A binder at this site had to cover a stretch of β-strand where aromatic and aliphatic side chains lie among charged ones, burying the greasy surface without leaving charges or backbone groups unpaired. The target was the ubiquitin thioesterase OTU from Papaver, possibly just one domain of it, and the binder was a nanobody. Every structure here was computed, and every binding outcome was deduced from those models without any measurement.

Target sequence: MEGVDGIMVRRSVPSDHSCLFSAIGYVMDHDRNKATELRQVIVQKVASDPTKYTEAFLEVSNEEYCSWIQNSNTWGGAIELSILSEYYQKEIAAYHTDNVRCYVYGEDQKYTEMVLLIYDGRHYDALAISQAYGVSEEFDQTVFPVQEDKSIGRVHELALDLVNEEAR

Starting nanobody: QVQLQESGGGLVQAGGSLRLSCAASAAPGVTLNMGWYRQAPGKERAAAAAAWTGVLTYAADSVKGRFTISRDNAKNTVYLQMNSLKPEDTAVYYCAADRVLRPDKEYWGQGTQVTVSS

A model of the two together, with the target as the first chain:
């Protein structure tokens, strides 16, 4: 797709148990320090809807899950990305370097924007388009339009190229 | 629990075409990533193509431009259109799936043989 100027870059977040939330904070709000806030978003959503967030769905009780996810030593994963997609009203694509997979959250919700993460089996970082190497992060594009055909254009190919290079 | 049923394999001459299909059965509300892997004699199983959404797809460099993956989400079915087949495409082709909300468990079909003669 013409019109995508720049390079796909991986933007690191701290390598700790909150990395998913830090990466989301960066791509959604340009703020790596949103983990406590976003964990509370998860708790509020899960606690308020026990008919959706059942023990069968969570694999633990709703109350136990909420206590668990509030802990800063707890890893986030697929359930949290699904909830955060709804919270921000944007699709989230997680590109995995440890296998040939991309997981998209919020696909069927007709959102018009998508953010991209990279995941290596243990750690999440953010993906962004930058004008060139060495350009300040403040100019990163992290939110990408989802077109009428549901594609994100060449951004997908750029993300795949970076993921394949990182998998080496 | 997910069960996968492949069809469409067979013997074809070089330059020919085949269309594989894979239908998945899963509980209501389960969202699946689906794709095709292949294993040639004496080689490790490798990804050939994947449909992560209806439009976000992947094709390995060795088949890009020749293989096209498509997906019918209403039927939980993925298709692999294989054109301009070469003898090196000879392999057992496996349909694979995993659940988007539980990505650590993979499901595999029994495999379908594709043989490309020169």

Numbering runs sequentially along each chain, without an antibody scheme. All mutations were in the nanobody, and each variant was built on and compared with the working design, the best one up to that point.

Changing leucine 56 to isoleucine and threonine 57 to serine in CDR2 sharply decreased predicted affinity. Leu56 had rested against the target's Met114 and His156, while the backbone of Thr57 hydrogen-bonded to that histidine. Conservative as both mutations were, the variant could not be placed reliably.

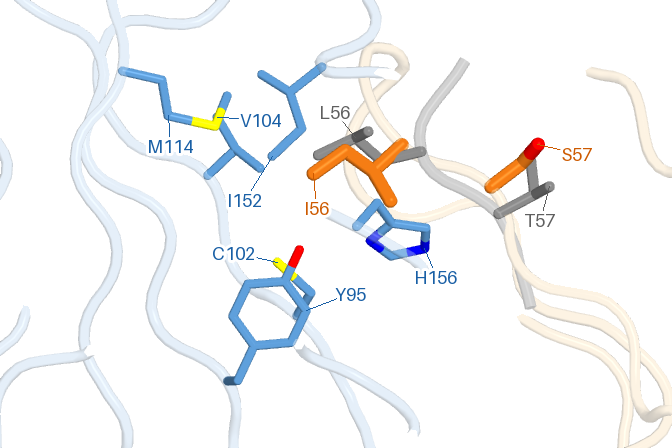
Leucine 56 to isoleucine and threonine 57 to serine near target Met114 and His156, with old side chains gray, new ones orange and target residues blue. In every panel, a dashed line is a polar contact in that particular model; the text goes by what most predictions agree on, which may be fewer bonds.

With leucine 56 to lysine and threonine 57 to proline, predicted affinity again decreased steeply, and no dependable complex emerged. Lysine brought charge to a largely nonpolar contact, and proline lacks a backbone NH, so either could have upset the hold on target His156.

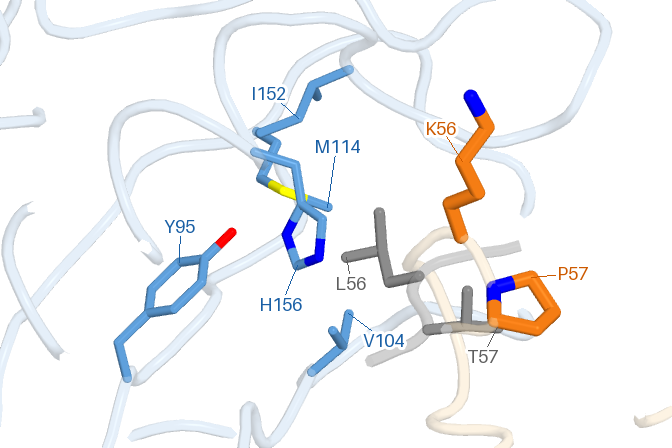
Leucine 56 to lysine and threonine 57 to proline, with target Met114 and His156.

Threonine 53 to isoleucine in CDR2, paired with arginine 99 to lysine in CDR3, gave a large decrease in predicted affinity. The binding mode became uncertain. Arg99 had only grazed target Tyr103, whereas Thr53 lay against target Val104 and Glu107, making its lost hydroxyl the likelier cause.

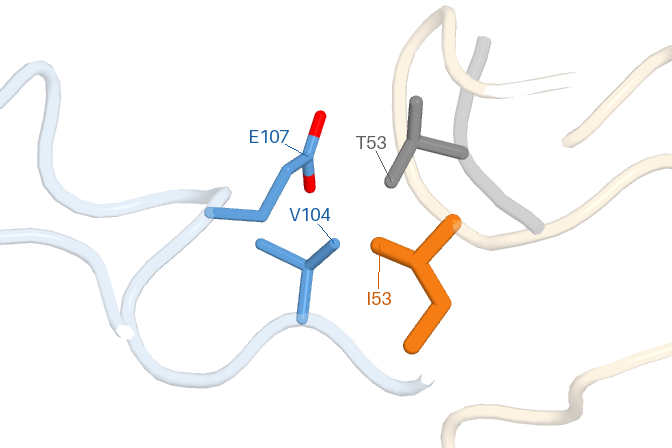
Threonine 53 to isoleucine, with target Val104 and Glu107.

Predicted affinity decreased greatly after aspartate 98 to leucine and arginine 102 to leucine, both in CDR3. Asp98 had paired with the target's Arg101 and hydrogen-bonded to its Tyr103; Arg102 had paired with target Glu59 and bonded to the Phe57 backbone. Leucine can do none of this, which may explain why no credible complex formed.

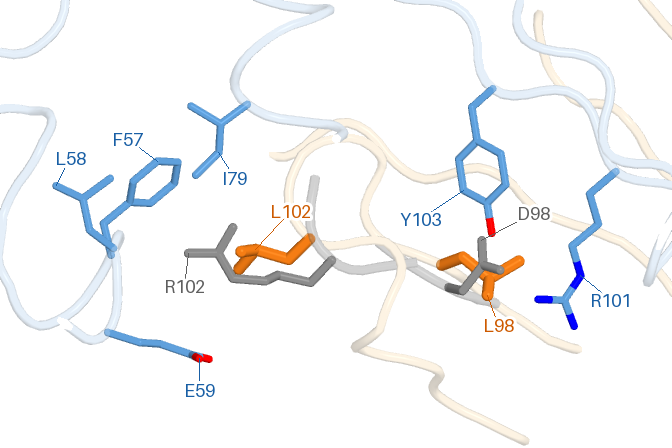
Aspartate 98 to leucine and arginine 102 to leucine, with target Glu59, Arg101 and Tyr103.

Lysine 105 to threonine and glutamate 106 to aspartate, also in CDR3, increased predicted affinity and were carried forward. Position 105 made no lasting contact either way, and the shorter acid kept the salt bridge to target Arg101, so the contacts left the gain unexplained.

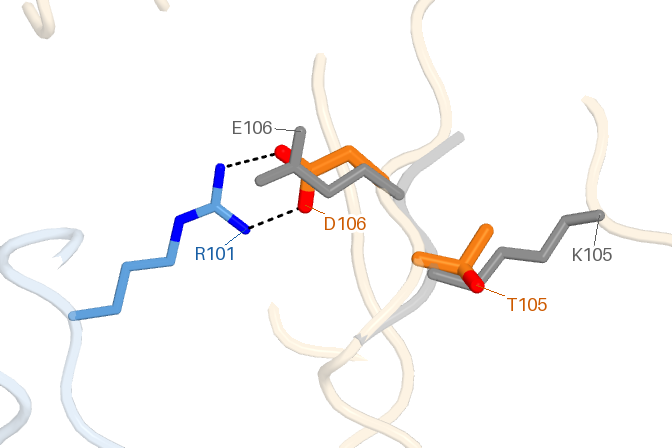
Lysine 105 to threonine and glutamate 106 to aspartate, with target Arg101.

A steep decrease in predicted affinity followed tryptophan 52 to valine with aspartate 98 to isoleucine. The CDR2 indole had covered the target's Val100, Arg101, Cys102 and Leu160. Valine was probably too small for that patch, isoleucine could not replace the salt bridge, and the model found no convincing placement.

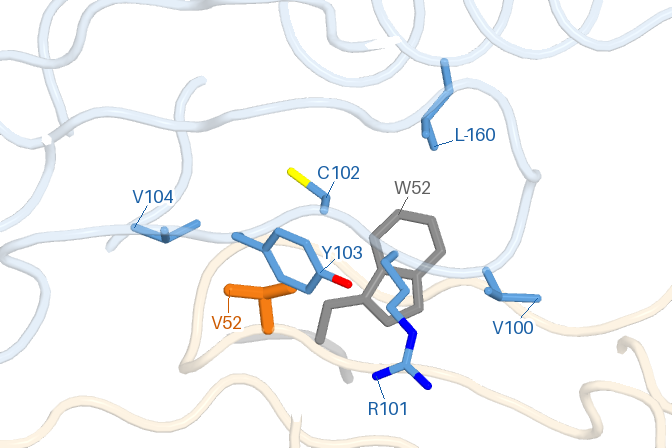
Tryptophan 52 to valine, with target Val100, Arg101, Cys102 and Leu160.

Aspartate 98 to glutamate with arginine 99 to phenylalanine left predicted affinity essentially unchanged and was not kept. The longer acid preserved the bonds to target Arg101 and Tyr103, suggesting that the carboxylate mattered more than its reach. Phe99 found no stable partner.

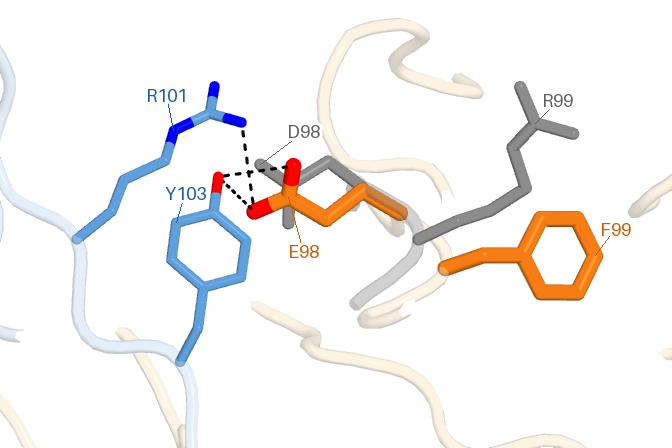
Aspartate 98 to glutamate and arginine 99 to phenylalanine, with target Arg101 and Tyr103.

Combining tyrosine 58 to leucine with aspartate 98 to glutamate decreased predicted affinity heavily. No reliable complex was obtained. Since glutamate had just been tolerated, suspicion fell on position 58 in CDR2, although the tyrosine's faint contact with target Leu160 and Asn164 hardly explained it.

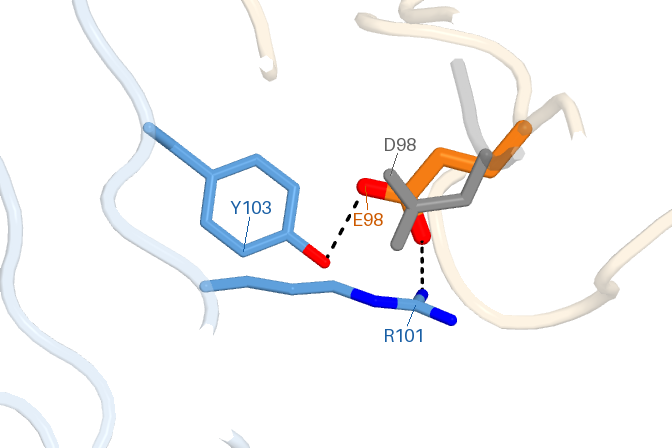
Aspartate 98 to glutamate, with target Arg101 and Tyr103.

Predicted affinity increased with arginine 99 to asparagine and valine 100 to isoleucine, and both entered the working design. The binder's Val100 had touched target Tyr105; isoleucine lay against both Tyr103 and Tyr105 and made a backbone hydrogen bond to the latter. Binder Arg102 also gained a bond to the target's Ala56 backbone. Asn99 had no steady target contact, so an extra carbon against the two rings was a plausible but unisolated cause.

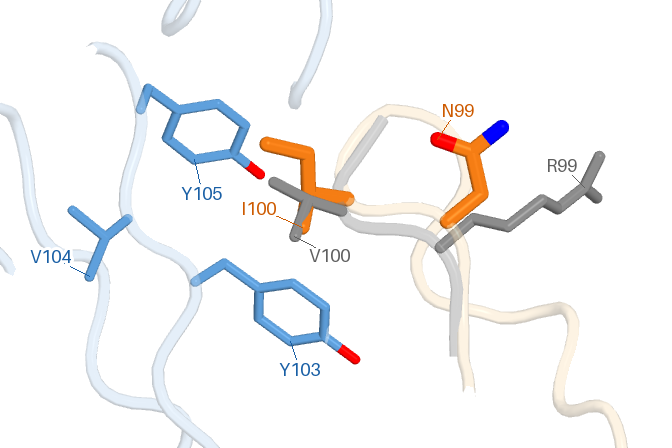
Arginine 99 to asparagine and valine 100 to isoleucine, with target Tyr103 and Tyr105.

Tyrosine 58 to phenylalanine and isoleucine 100 to serine together decreased predicted affinity by a wide margin. Phe58 nearly lost the tyrosine's contact with target Val100, and binder Asn33 lost its bond to the target's Cys102 backbone. Serine kept isoleucine's contacts but presumably buried less aromatic surface.

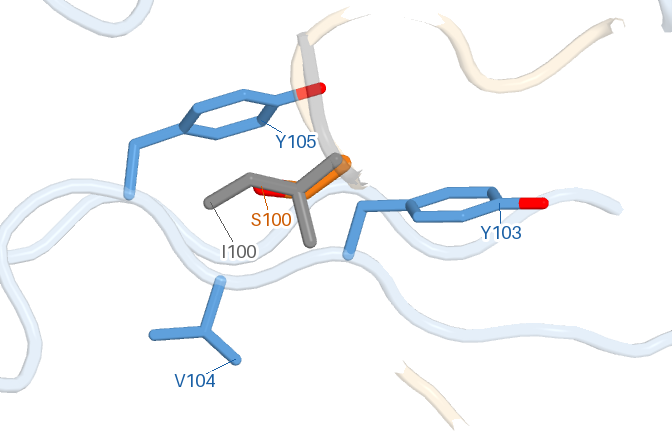
Isoleucine 100 to serine, with target Tyr103 and Tyr105.

Valine 55 to leucine in CDR2, with arginine 102 to asparagine, caused a major decrease in predicted affinity. Leu55 kept target Lys150 but lost Ser151. Probably more costly, the short, neutral asparagine gave up the salt bridge to target Glu59 and the bonds to the Ala56 and Phe57 backbone.

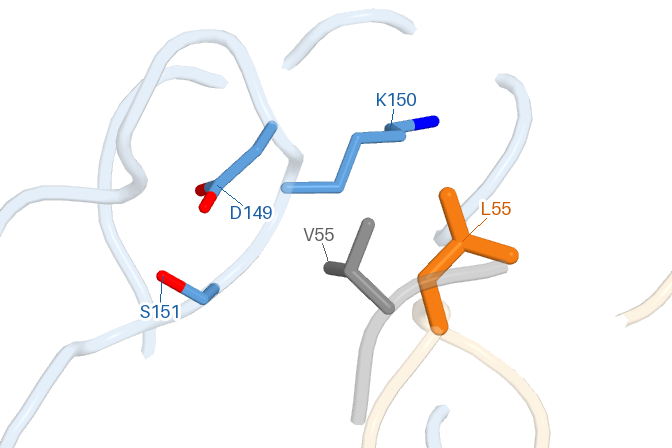
Valine 55 to leucine, with target Lys150 and Ser151.

For asparagine 33 to glycine in CDR1 and leucine 56 to phenylalanine, predicted affinity decreased. The new ring reached further, adding target Cys102, Val104 and Ile152. However, glycine lost the bond to the Cys102 backbone, and binder Trp52 slipped off target Val100, Cys102 and His156, perhaps crowded by the phenylalanine.

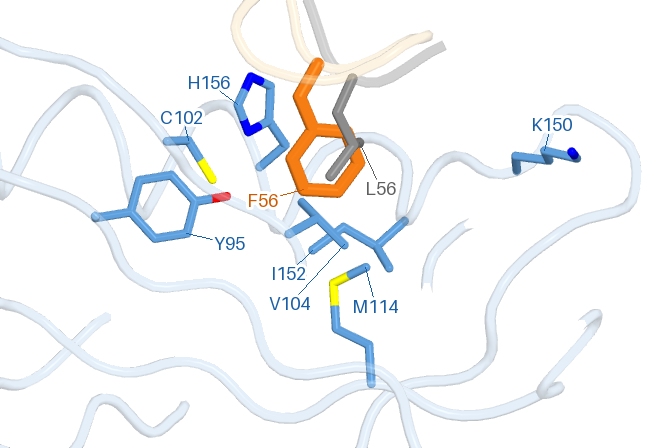
Leucine 56 to phenylalanine, with target Cys102, Val104, Ile152 and His156.

Leucine 56 to serine plus aspartate 98 to methionine decreased predicted affinity severely. Serine withdrew from the target's Met114 and His156. Methionine still lay against target Arg101 and Tyr103 but without the salt bridge or hydrogen bond, suggesting that filling the space was not enough.

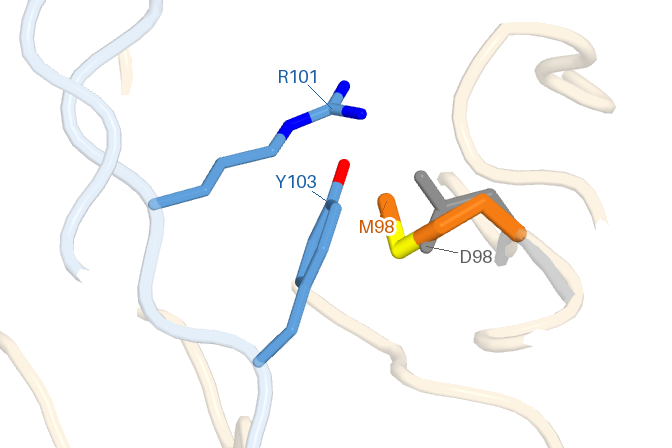
Aspartate 98 to methionine, with target Arg101 and Tyr103.

When tryptophan 52 to valine accompanied aspartate 98 to methionine, the decrease in predicted affinity was also large. The binder had shed both its broad ring and an acid facing target Arg101, and its position could no longer be trusted.

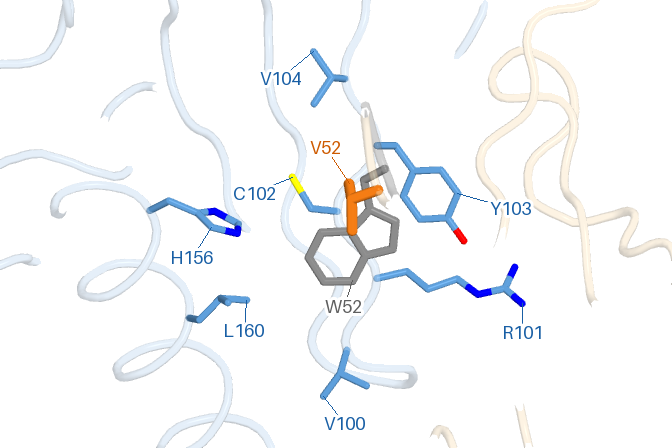
Tryptophan 52 to valine, with target Val100, Cys102, His156 and Leu160.

Tryptophan 52 to arginine and isoleucine 100 to threonine decreased predicted affinity drastically. No well-defined complex resulted. Arginine would have put a positive charge beside target Arg101 on a mostly nonpolar patch, while threonine offered the target's two tyrosines less hydrocarbon.

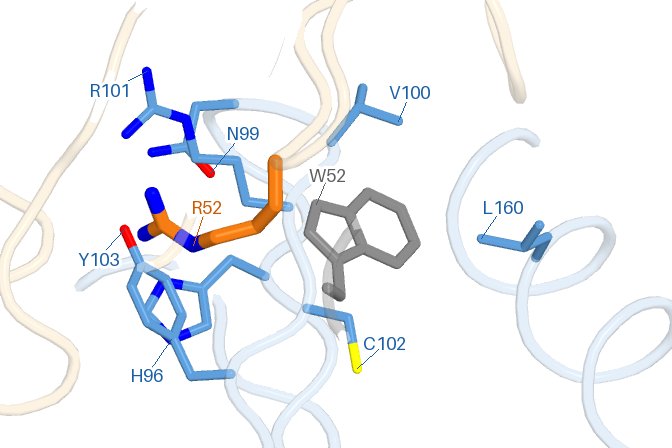
Tryptophan 52 to arginine, overlaid on the earlier design's pose, with target Val100, Arg101 and Leu160.

Threonine 31 to lysine in CDR1 and valine 55 to glycine increased predicted affinity, giving a new working design. Where threonine had no partner, lysine formed a salt bridge with target Asp108. Glycine gave up target Lys150 and Ser151 but may have let CDR2 settle: Thr53 gained a bond to the target's Val104 backbone, and Leu56 moved from Met114 to Val104. The two contributions could not be separated.

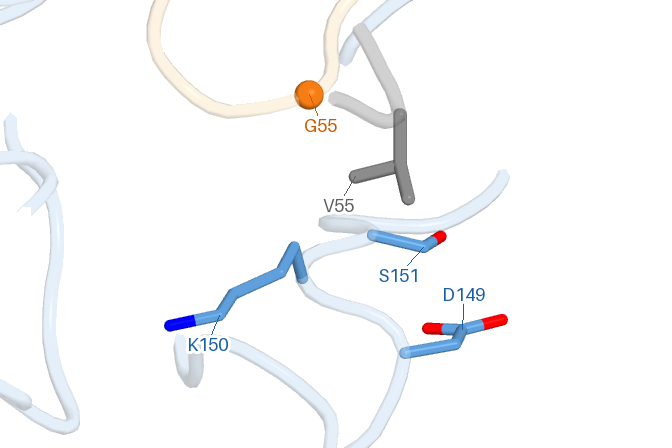
Valine 55 to glycine, with target Lys150 and Ser151.

Predicted affinity decreased sharply with threonine 53 to isoleucine and leucine 56 to glutamine. Both positions lost target Val104, including the threonine's hydrogen bond, and binder Gly54 lost its bond to target Glu107. The loop appeared to need a hydroxyl at 53, a nonpolar side chain at 56, or both.

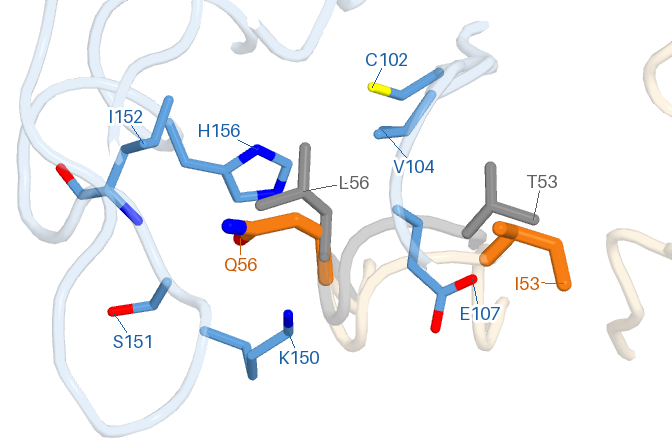
Threonine 53 to isoleucine and leucine 56 to glutamine, with target Val104, Glu107 and His156.

Threonine 57 to tyrosine with leucine 101 to isoleucine in CDR3 made no appreciable difference to predicted affinity and was not adopted. The bond from position 57 to target His156 survived, as suited a backbone contact. Ile101 added target Ala78 and Ile79 to the existing Phe57 contact without a net gain.

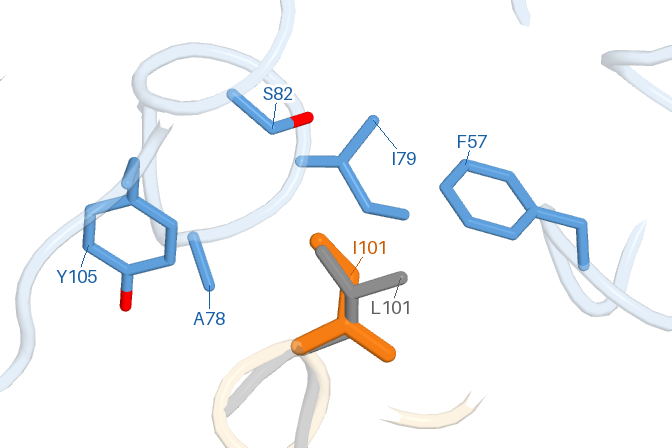
Leucine 101 to isoleucine, with target Phe57, Ala78 and Ile79.

The best design combined threonine 31 to lysine, valine 55 to glycine, arginine 99 to asparagine, valine 100 to isoleucine, lysine 105 to threonine and glutamate 106 to aspartate. Its predicted affinity was far above the starting nanobody's, and its interface was confidently modelled.

Final nanobody: QVQLQESGGGLVQAGGSLRLSCAASAAPGVKLNMGWYRQAPGKERAAAAAAWTGGLTYAADSVKGRFTISRDNAKNTVYLQMNSLKPEDTAVYYCAADNILRPDTDYWGQGTQVTVSS

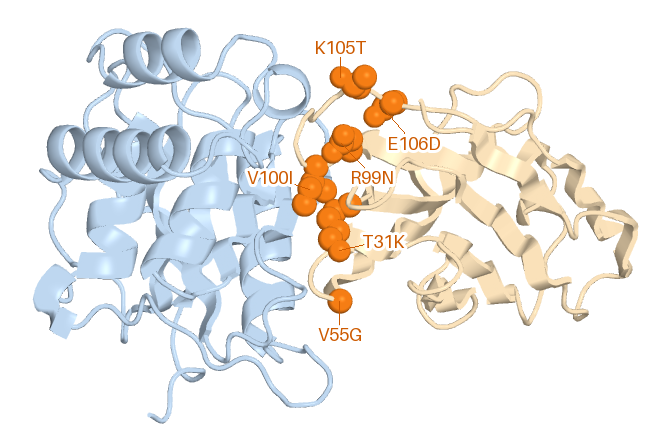
The final complex, with the target pale blue, the binder pale orange and side chains that differ from the start as orange spheres.

Although mutations always came in pairs, the predictions favored a consistent pattern. Charge was matched by binder acids at 98 and 106 facing target Arg101, arginine at 102 facing target Glu59, and lysine at 31 facing target Asp108. Nonpolar cover came from tryptophan at 52 over target Val100 and Leu160, leucine at 56 against target Val104 and His156, and isoleucine at 100 on target Tyr103 and Tyr105. Binder Asn33 and Thr53 bonded to the target's strand backbone, with glycine favored nearby at 55 and tyrosine retained at 58. The models argued against neutralizing 98 or 102, replacing Trp52, putting polar side chains at 56 or 100, and removing the hydroxyl at 53.